Q: A glutamate flanked by two phenylalanines on a strand stands out at this site. The target is an MSCRAMM family protein from Clostridium perfringens, and the binder is an 82-residue minibinder. Here are the two sequences.
Target: EGLDKGKSFEFVSTDKEQEFTLKAGKYEFVETQAPKGYELNKEVGKFEITKEGQVVKCSVKDKATTGKLLIKKVDIATGKEVPGAKIKITCTEGLDKGKSFEFVSTDKEQEFTLKAGQYEFVETQAPKGYELNKEVGKFEITKEGQVVKCDVKDKATTGKLLIKKVDVATG
Starting design: QPMPFYHGNIPIPLRGARVEMRREPGKKGETVYRIYLFAGGKVYSIYETKSEERAENVKDALESLAEEREKEYEEEEKKEKQ

Here is the predicted structure of the unmutated complex.
Amino acid sequence: EGLDKGKSFEFVSTDKEQEFTLKAGKYEFVETQAPKGYELNKEVGKFEITKEGQVVKCSVKDKATTGKLLIKKVDIATGKEVPGAKIKITCTEGLDKGKSFEFVSTDKEQEFTLKAGQYEFVETQAPKGYELNKEVGKFEITKEGQVVKCDVKDKATTGKLLIKKVDVATG
Amino acid sequence: QPMPFYHGNIPIPLRGARVEMRREPGKKGETVYRIYLFAGGKVYSIYETKSEERAENVKDALESLAEEREKEYEEEEKKEKQ
């Protein structure tokens, strides 16, 4: 705001460069509102304008809000973990909207760090010996550090044996 | 752009990837089956188990993913040439 010693100004950050015309002086700036899906950067930025026509470029670095997904694949009857399933996770709303990834289940719960948003998961291939779970799972991450737990449950493939004893003489 | 594969929070590019199951000794001398993923010039230890069947399930799933990613990479290369 012109020649202002030690003065501060506030702005709403965007992903586009913003231009301000300022008088010579020493300046401080602080982000007071982060873009949706980002944590507020509380660091105070500083710069100085000393020459006519001087251009100072500054940036504010914001961390995306993230949480953790803990997900495992289990046998629906026993609750035991089943390795070898292919599972796809898709972000349906948020900064990563439209992005997907896959993983393969093991006999351990797997952890993923994900940006805030809404997500879906599906089993794309069942392990050998299991029926594919066609249900679309859903979860949401809304807060920094949030932990969400999900299970993918499959039924083991089964069949029936009908057996009877017969007398060898009569059949 | 091909769908990323993750083992935990580790993204692993599957272009040209190979999967190997190795029969190795465990800490007590027992047979352990370990699944290794070779990708991007690196080797990742993905899974180990005393059950050959469980190891084969993981190996098969990883090989299936690697094959799918190779097809996706080929499709992206064709689009870039158009």
That glutamate is the target's Glu102, between Phe101 and Phe103. How does the starting design meet it?

A: From two sides. In the binder's N-terminal loop, the backbones of Pro4 and Tyr6 hydrogen-bond with the backbone of Glu102. From the binder's first helix, Arg69 forms a salt bridge with it. Everything here, structures and binding effects alike, is a model's computation, not a measurement.

Q: The first trial makes Asn57Asp, on the binder's helix. What does Asn57 do beforehand?

A: Very little: it grazes the target's Pro83, Gly84, Pro127 and Lys128. With Asp57 the design is a poorer predicted binder, and the model can't place the new side chain reliably. The contacts don't explain this, since a negative charge near Lys128 might be expected to help.

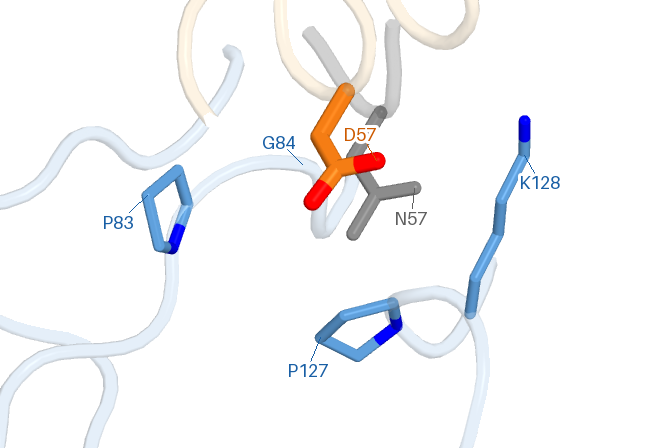
Asn57Asp, with the old side chain in gray, the new one in orange and the target's Pro83, Gly84, Pro127 and Lys128 in blue. Dashes in these pictures mark polar contacts in a single prediction; the description keeps to bonds found in a majority of the models.

Q: The next trial also starts from the original design and pairs Pro4Lys with Asn57Arg. Pro4, in the loop, rests against the target's Phe101 and shares a backbone hydrogen bond with Glu102.

A: This pair is a better predicted binder and becomes the working design. Lys4 keeps the backbone bond but loses the contact with Phe101, and the binder's Phe5 lets go of Val104. Arg57 now hydrogen-bonds through its side chain to the backbone of Lys128. Its length and polarity probably make that reach possible, though the trial can't divide the credit between the two changes.

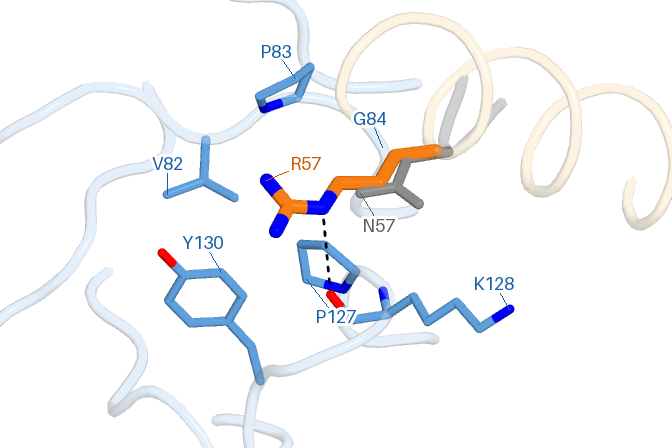
Asn57Arg near the target's Val82, Pro83, Gly84, Pro127, Lys128 and Tyr130.

Q: Now Met3Arg. Met3 lies in the loop against the target's Lys88, Ser100, Phe101 and Glu102.

A: Arg3 gives a poorer predicted binder, so the working design stays. No dependable position emerges for the new side chain. A likely reason is charge: arginine replaces a greasy side chain right beside the positive Lys88.

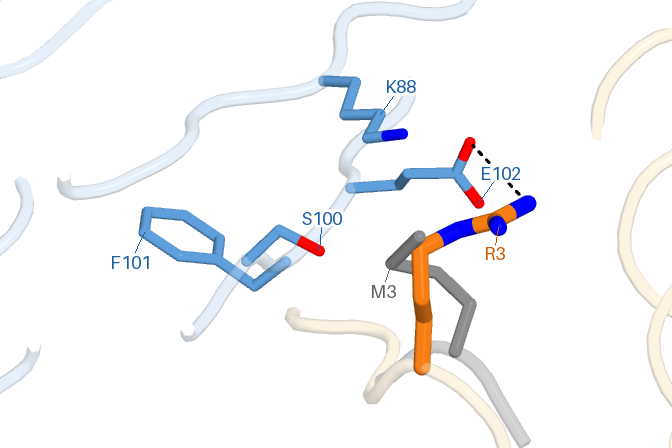
Met3Arg beside the target's Lys88, Ser100, Phe101 and Glu102.

Q: What about Phe5Leu together with Glu48Pro? Phe5 is in the loop, against the target's Phe103; Glu48 is on a strand of the binder and only just meets Asp107.

A: The double change is a poorer predicted binder and is set aside. Neither new residue can be placed with confidence. Leucine is smaller than phenylalanine and not aromatic, which may weaken the contact with Phe103, but the proline could share the blame.

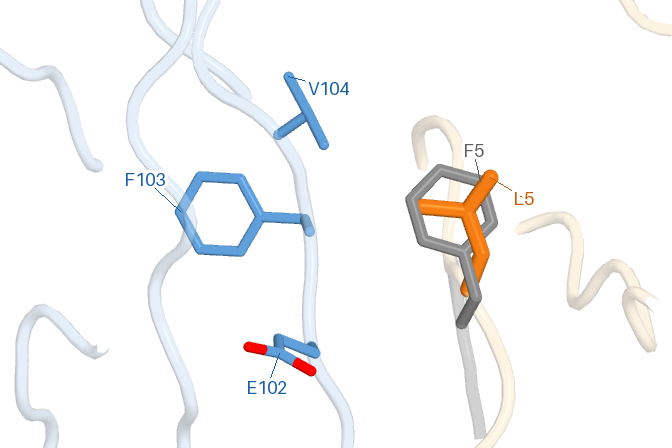
Phe5Leu near the target's Glu102, Phe103 and Val104.

Q: Next is a single change on the helix, Leu65Val. Leu65 sits against the target's Lys86 and Glu102.

A: With Val65 the design is a better predicted binder, and it is now the working design. Val65 still touches Lys86 but no longer Glu102. Meanwhile Phe5 gains Glu102 and Val104, and the backbone of the binder's Gly8 hydrogen-bonds to Gln110. Perhaps the smaller side chain lets the loop settle closer.

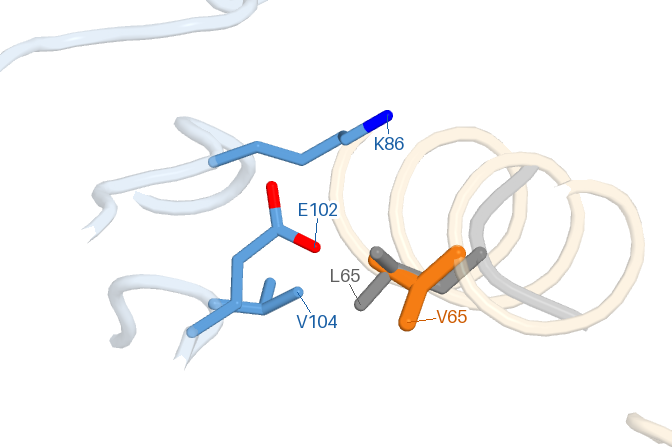
Leu65Val near the target's Lys86, Glu102 and Val104.

Q: Lys50Glu reverses a charge in a binder loop. Does Lys50 touch the target?

A: Not in any steady way, and neither does Glu50. The variant is about as good a predicted binder as the working design, which is kept. Distance from the target is the simplest explanation.

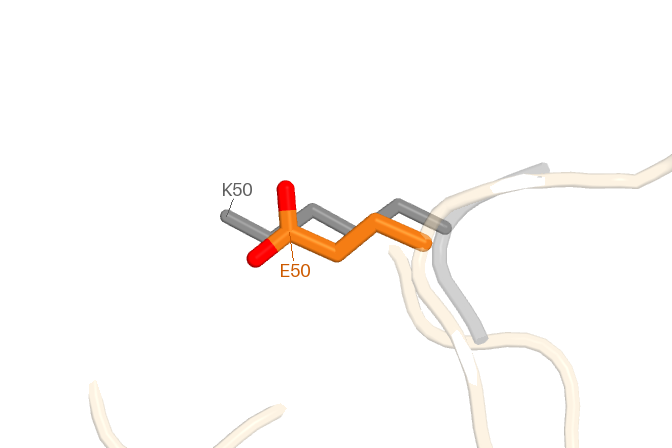
Lys50Glu, with no target residue close enough to be drawn.

Q: The next trial joins Lys4Tyr to Arg57Glu. Lys4 has its backbone bond with Glu102, and Arg57 its hydrogen bond to the backbone of Lys128.

A: Together they make a far poorer predicted binder, and the working design is unchanged. Neither new side chain settles into a credible position. Glu57 is shorter than arginine and carries the opposite charge, so the bond at Lys128 may be lost, but Tyr4 could matter as well.

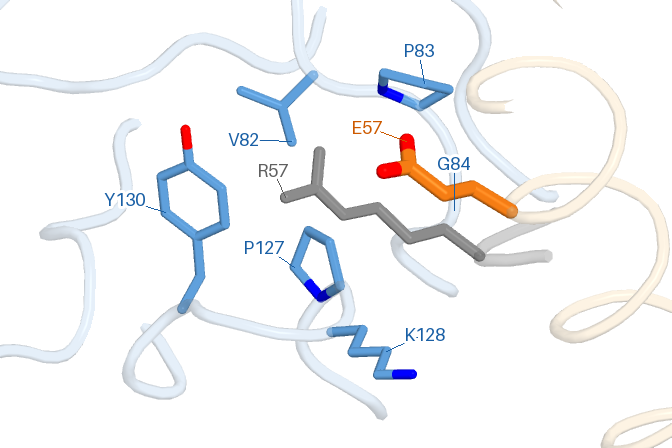
Arg57Glu near the target's Val82, Pro83, Gly84, Pro127, Lys128 and Tyr130.

Q: Then Met3Arg returns, this time with Tyr6Trp. Tyr6 lies against the target's Phe101 and Phe112, and its backbone bonds with that of Glu102.

A: This variant is a far poorer predicted binder, so it isn't carried forward. The model commits to no placement for Arg3 or Trp6. Arg3 again brings a positive charge near Lys88, and tryptophan's extra bulk may not fit, though its own share is unknown.

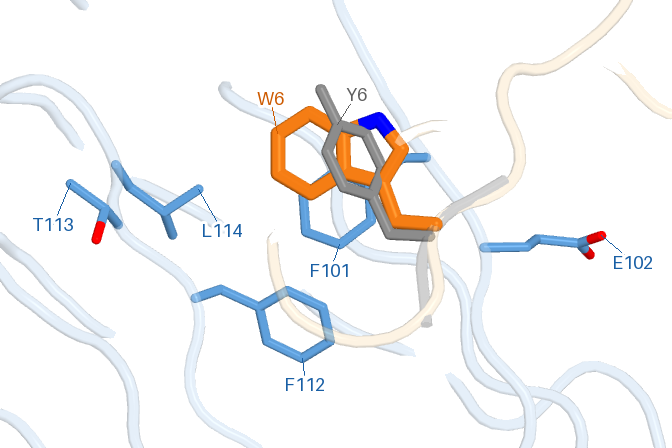
Tyr6Trp near the target's Phe101, Glu102, Phe112, Thr113 and Leu114.

Q: Two helix changes come next, Arg57Leu and Ala61Lys. Arg57 holds the backbone of Lys128, while Ala61 nestles against the target's Gly84 and Val104.

A: The result is a far poorer predicted binder, and the working design holds. Neither residue has a pose worth trusting. Leu57 can't make a side-chain hydrogen bond, and Lys61 puts a long, charged chain where a small one sat; either could contribute.

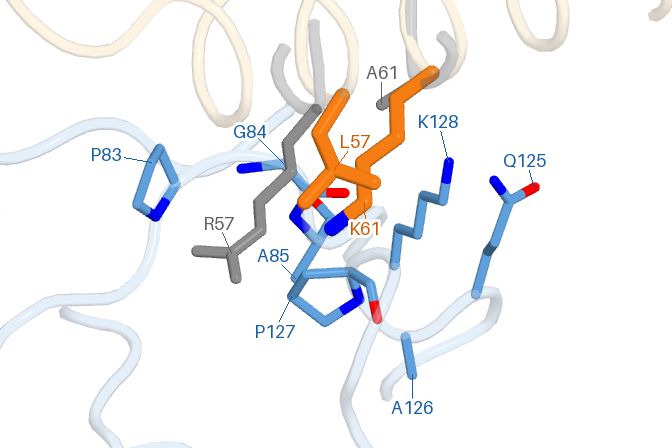
Arg57Leu and Ala61Lys, laid onto the earlier design's pose, near the target's Pro83, Gly84, Ala85, Gln125, Ala126, Pro127 and Lys128.

Q: Met3Lys is now tried with Val65Leu, which restores the original helix residue. Met3 still covers Lys88, Ser100, Phe101 and Glu102, and Val65 touches Lys86.

A: That combination is a far poorer predicted binder and is dropped. The model is unsure where Lys3 and Leu65 go. Like arginine, lysine places a positive charge near the target's Lys88, which plausibly hurts, but the return to leucine may cost something too.

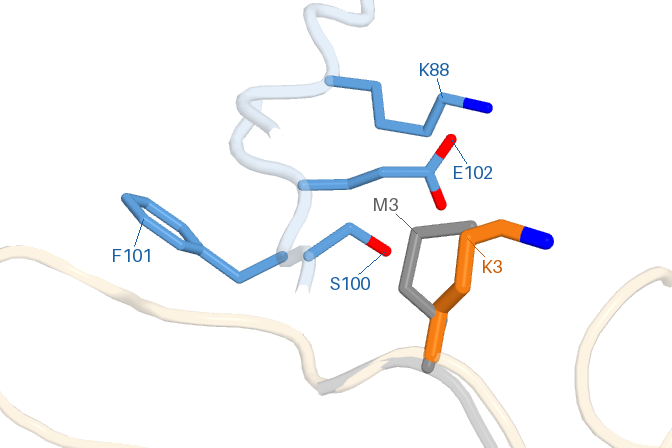
Met3Lys beside the target's Lys88, Ser100, Phe101 and Glu102.

Q: Asn9Glu and Arg57Lys follow. Asn9, in the loop, touches the target's Phe112 and hydrogen-bonds to both the side chain and the backbone of Thr113. Arg57 bonds to the backbone of Lys128.

A: As a pair they give a far poorer predicted binder, leaving the working design in place. No reliable contacts can be read for either. Glu9 swaps a neutral amide for a negative charge, which may upset the bonding at Thr113. Lys57 keeps arginine's charge, so charge alone seems not to secure this pair.

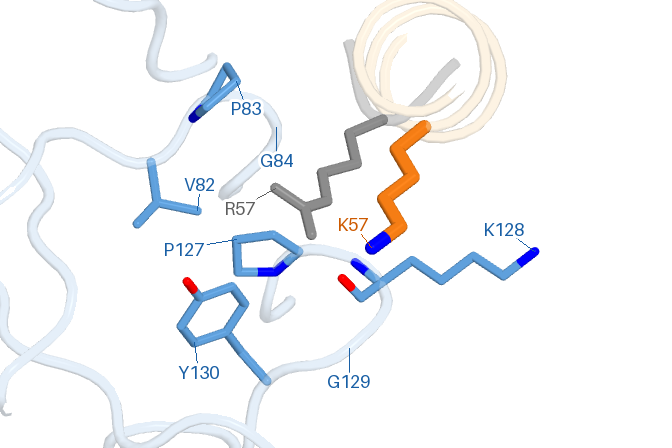
Arg57Lys, laid onto the earlier design's pose, near the target's Val82, Pro83, Gly84, Pro127, Lys128, Gly129 and Tyr130.

Q: Next, Lys4Pro restores the original residue while Tyr6Lys changes its neighbor but one. Lys4 offers only its backbone bond to Glu102; Tyr6 has the same kind of bond and lies on Phe101 and Phe112.

A: This is a better predicted binder and the new working design. Pro4 and Lys6 both keep the backbone bonds, Lys6 still covers both phenylalanines, and Asn9 gains contact with Thr113. Lysine's long carbon chain can lie on aromatic rings while its charge suits nearby Glu102, a plausible benefit that can't be separated from proline's.

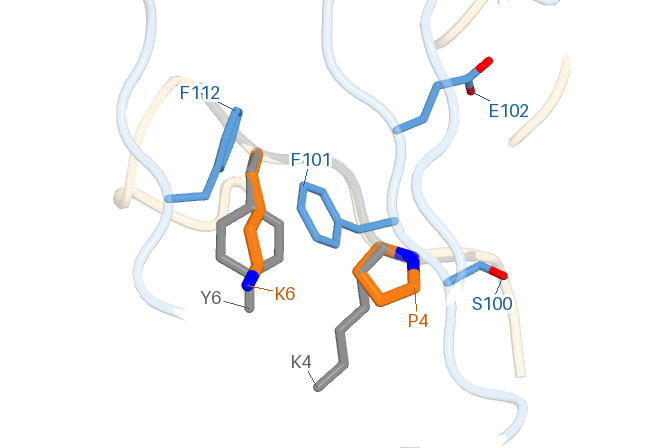
Tyr6Lys and Lys4Pro near the target's Ser100, Phe101, Glu102 and Phe112.

Q: Lys71Glu is another charge reversal, on the helix. What does Lys71 contact?

A: Nothing steady on the target, and the same is true of Glu71. The two designs are level as predicted binders, so the working design remains. The site probably doesn't feel a change this far away.

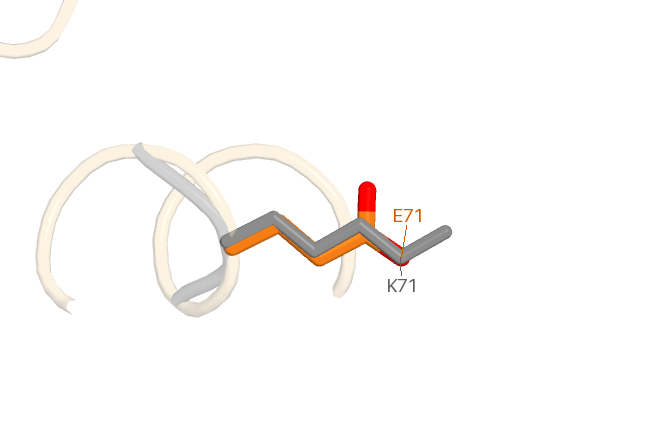
Lys71Glu, with no target residue close enough to be drawn.

Q: Pro4Ala and Phe5Val alter neighboring loop residues. Pro4 holds its backbone bond with Glu102, and Phe5 touches Glu102, Phe103 and Val104.

A: The variant is a far poorer predicted binder and goes no further. Ala4 keeps the backbone bond, but Val5 only brushes Glu102, and Gly8 loses its bond to Gln110. The lost contacts point toward valine being too small to replace phenylalanine, without clearing Ala4.

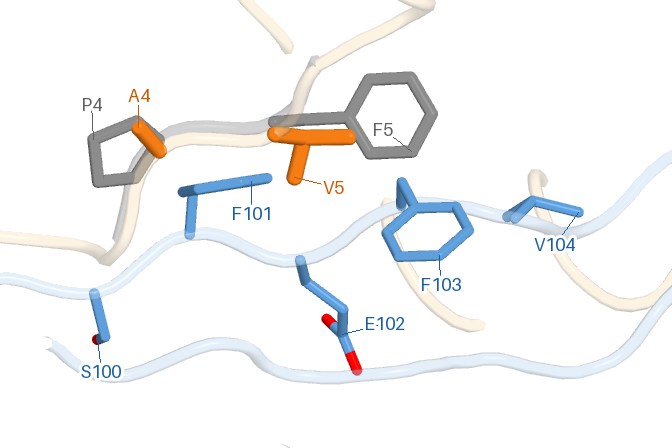
Phe5Val and Pro4Ala near the target's Ser100, Phe101, Glu102, Phe103 and Val104.

Q: Gly16Asn, in a loop, is combined with Glu77Asp, on the helix. Does either original residue reach the target?

A: No, and the replacements don't either. As a predicted binder the variant matches the working design, which is retained. With no contact before or after, little effect is unsurprising.

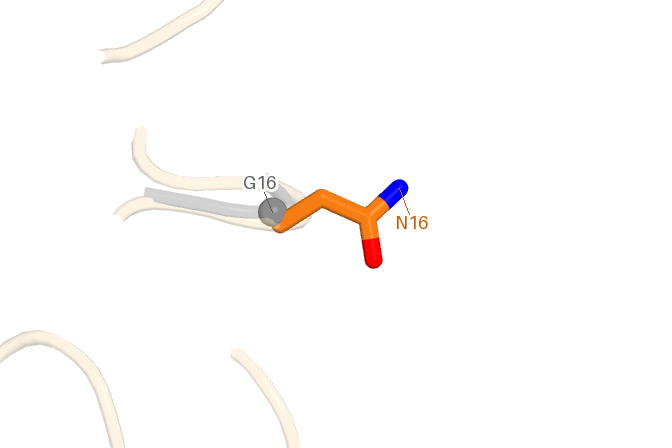
Gly16Asn, with no target residue close enough to be drawn.

Q: Lys6Tyr, back to the original residue, comes with Asn9Ala. Lys6 covers Phe101 and Phe112 and bonds to the backbone of Glu102. Asn9 touches Phe112 and Thr113, bonds to Thr113 through its side chain, and pairs backbone to backbone with Glu111.

A: The pair makes a far poorer predicted binder, and the working design stands. Tyr6 keeps all the contacts of Lys6, whereas Ala9 has no steady contact and Gly8 loses its bond to Gln110. Alanine can't form asparagine's side-chain hydrogen bonds, so position 9 is the likelier culprit, though not a proven one.

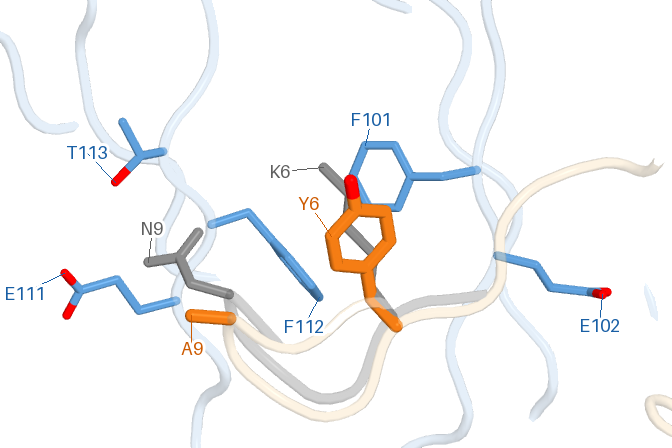
Lys6Tyr and Asn9Ala near the target's Phe101, Glu102, Glu111, Phe112 and Thr113.

Q: Which design is best overall?

A: The one that pairs Pro4 with Lys6, Arg57 and Val65. It differs from the start by Tyr6Lys, Asn57Arg and Leu65Val, and is a far better predicted binder than the starting design.
Best design: QPMPFKHGNIPIPLRGARVEMRREPGKKGETVYRIYLFAGGKVYSIYETKSEERAERVKDALESVAEEREKEYEEEEKKEKQ

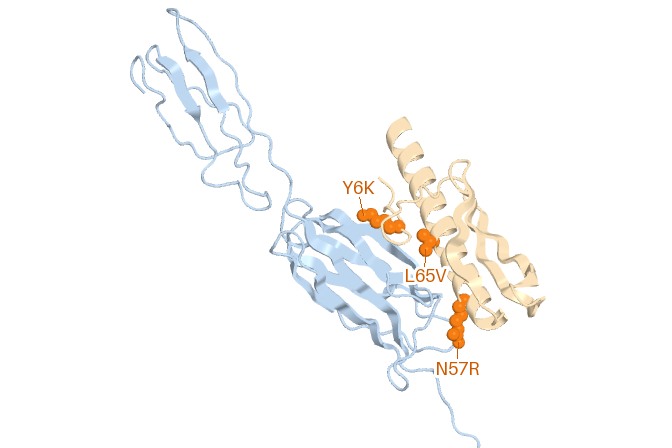
The whole final complex, with the target in pale blue, the binder in pale orange and the side chains that differ from the start as orange spheres.

Q: So what does this target want from a binder?

A: The predictions favor a loop that pairs with the backbone of Glu102 while its side chains cover the phenylalanines. Position 3 favors uncharged, greasy methionine: arginine alone does worse, and both trials pairing a positive residue there with another change do far worse. Position 5 favors a large aromatic, since leucine and valine both appear in losing pairs. At position 6, lysine and tyrosine make the same contacts; lysine is in the best design, but its benefit is never isolated. Position 9 favors asparagine for its bonds to Thr113, again judged only from pairs. At position 4, proline, lysine and alanine all keep the backbone bond, so the side chain's role stays open.

On the helix, valine at 65 has the clearest support, having improved the prediction alone. Position 57 favors arginine, which reaches the backbone of Lys128; aspartate alone does worse, and glutamate, leucine and lysine all sit in failing pairs. Position 61 seems to need something small. Tyr47, Arg54, Ser64 and Arg69 also make polar contacts with the target, but no trial tests them.

What to avoid, on these predictions, is positive charge beside Lys88, a trimmed side chain at position 5 and the loss of asparagine at 9. Changes at 50 and 71, and the pair at 16 and 77, lie away from the target and make little difference.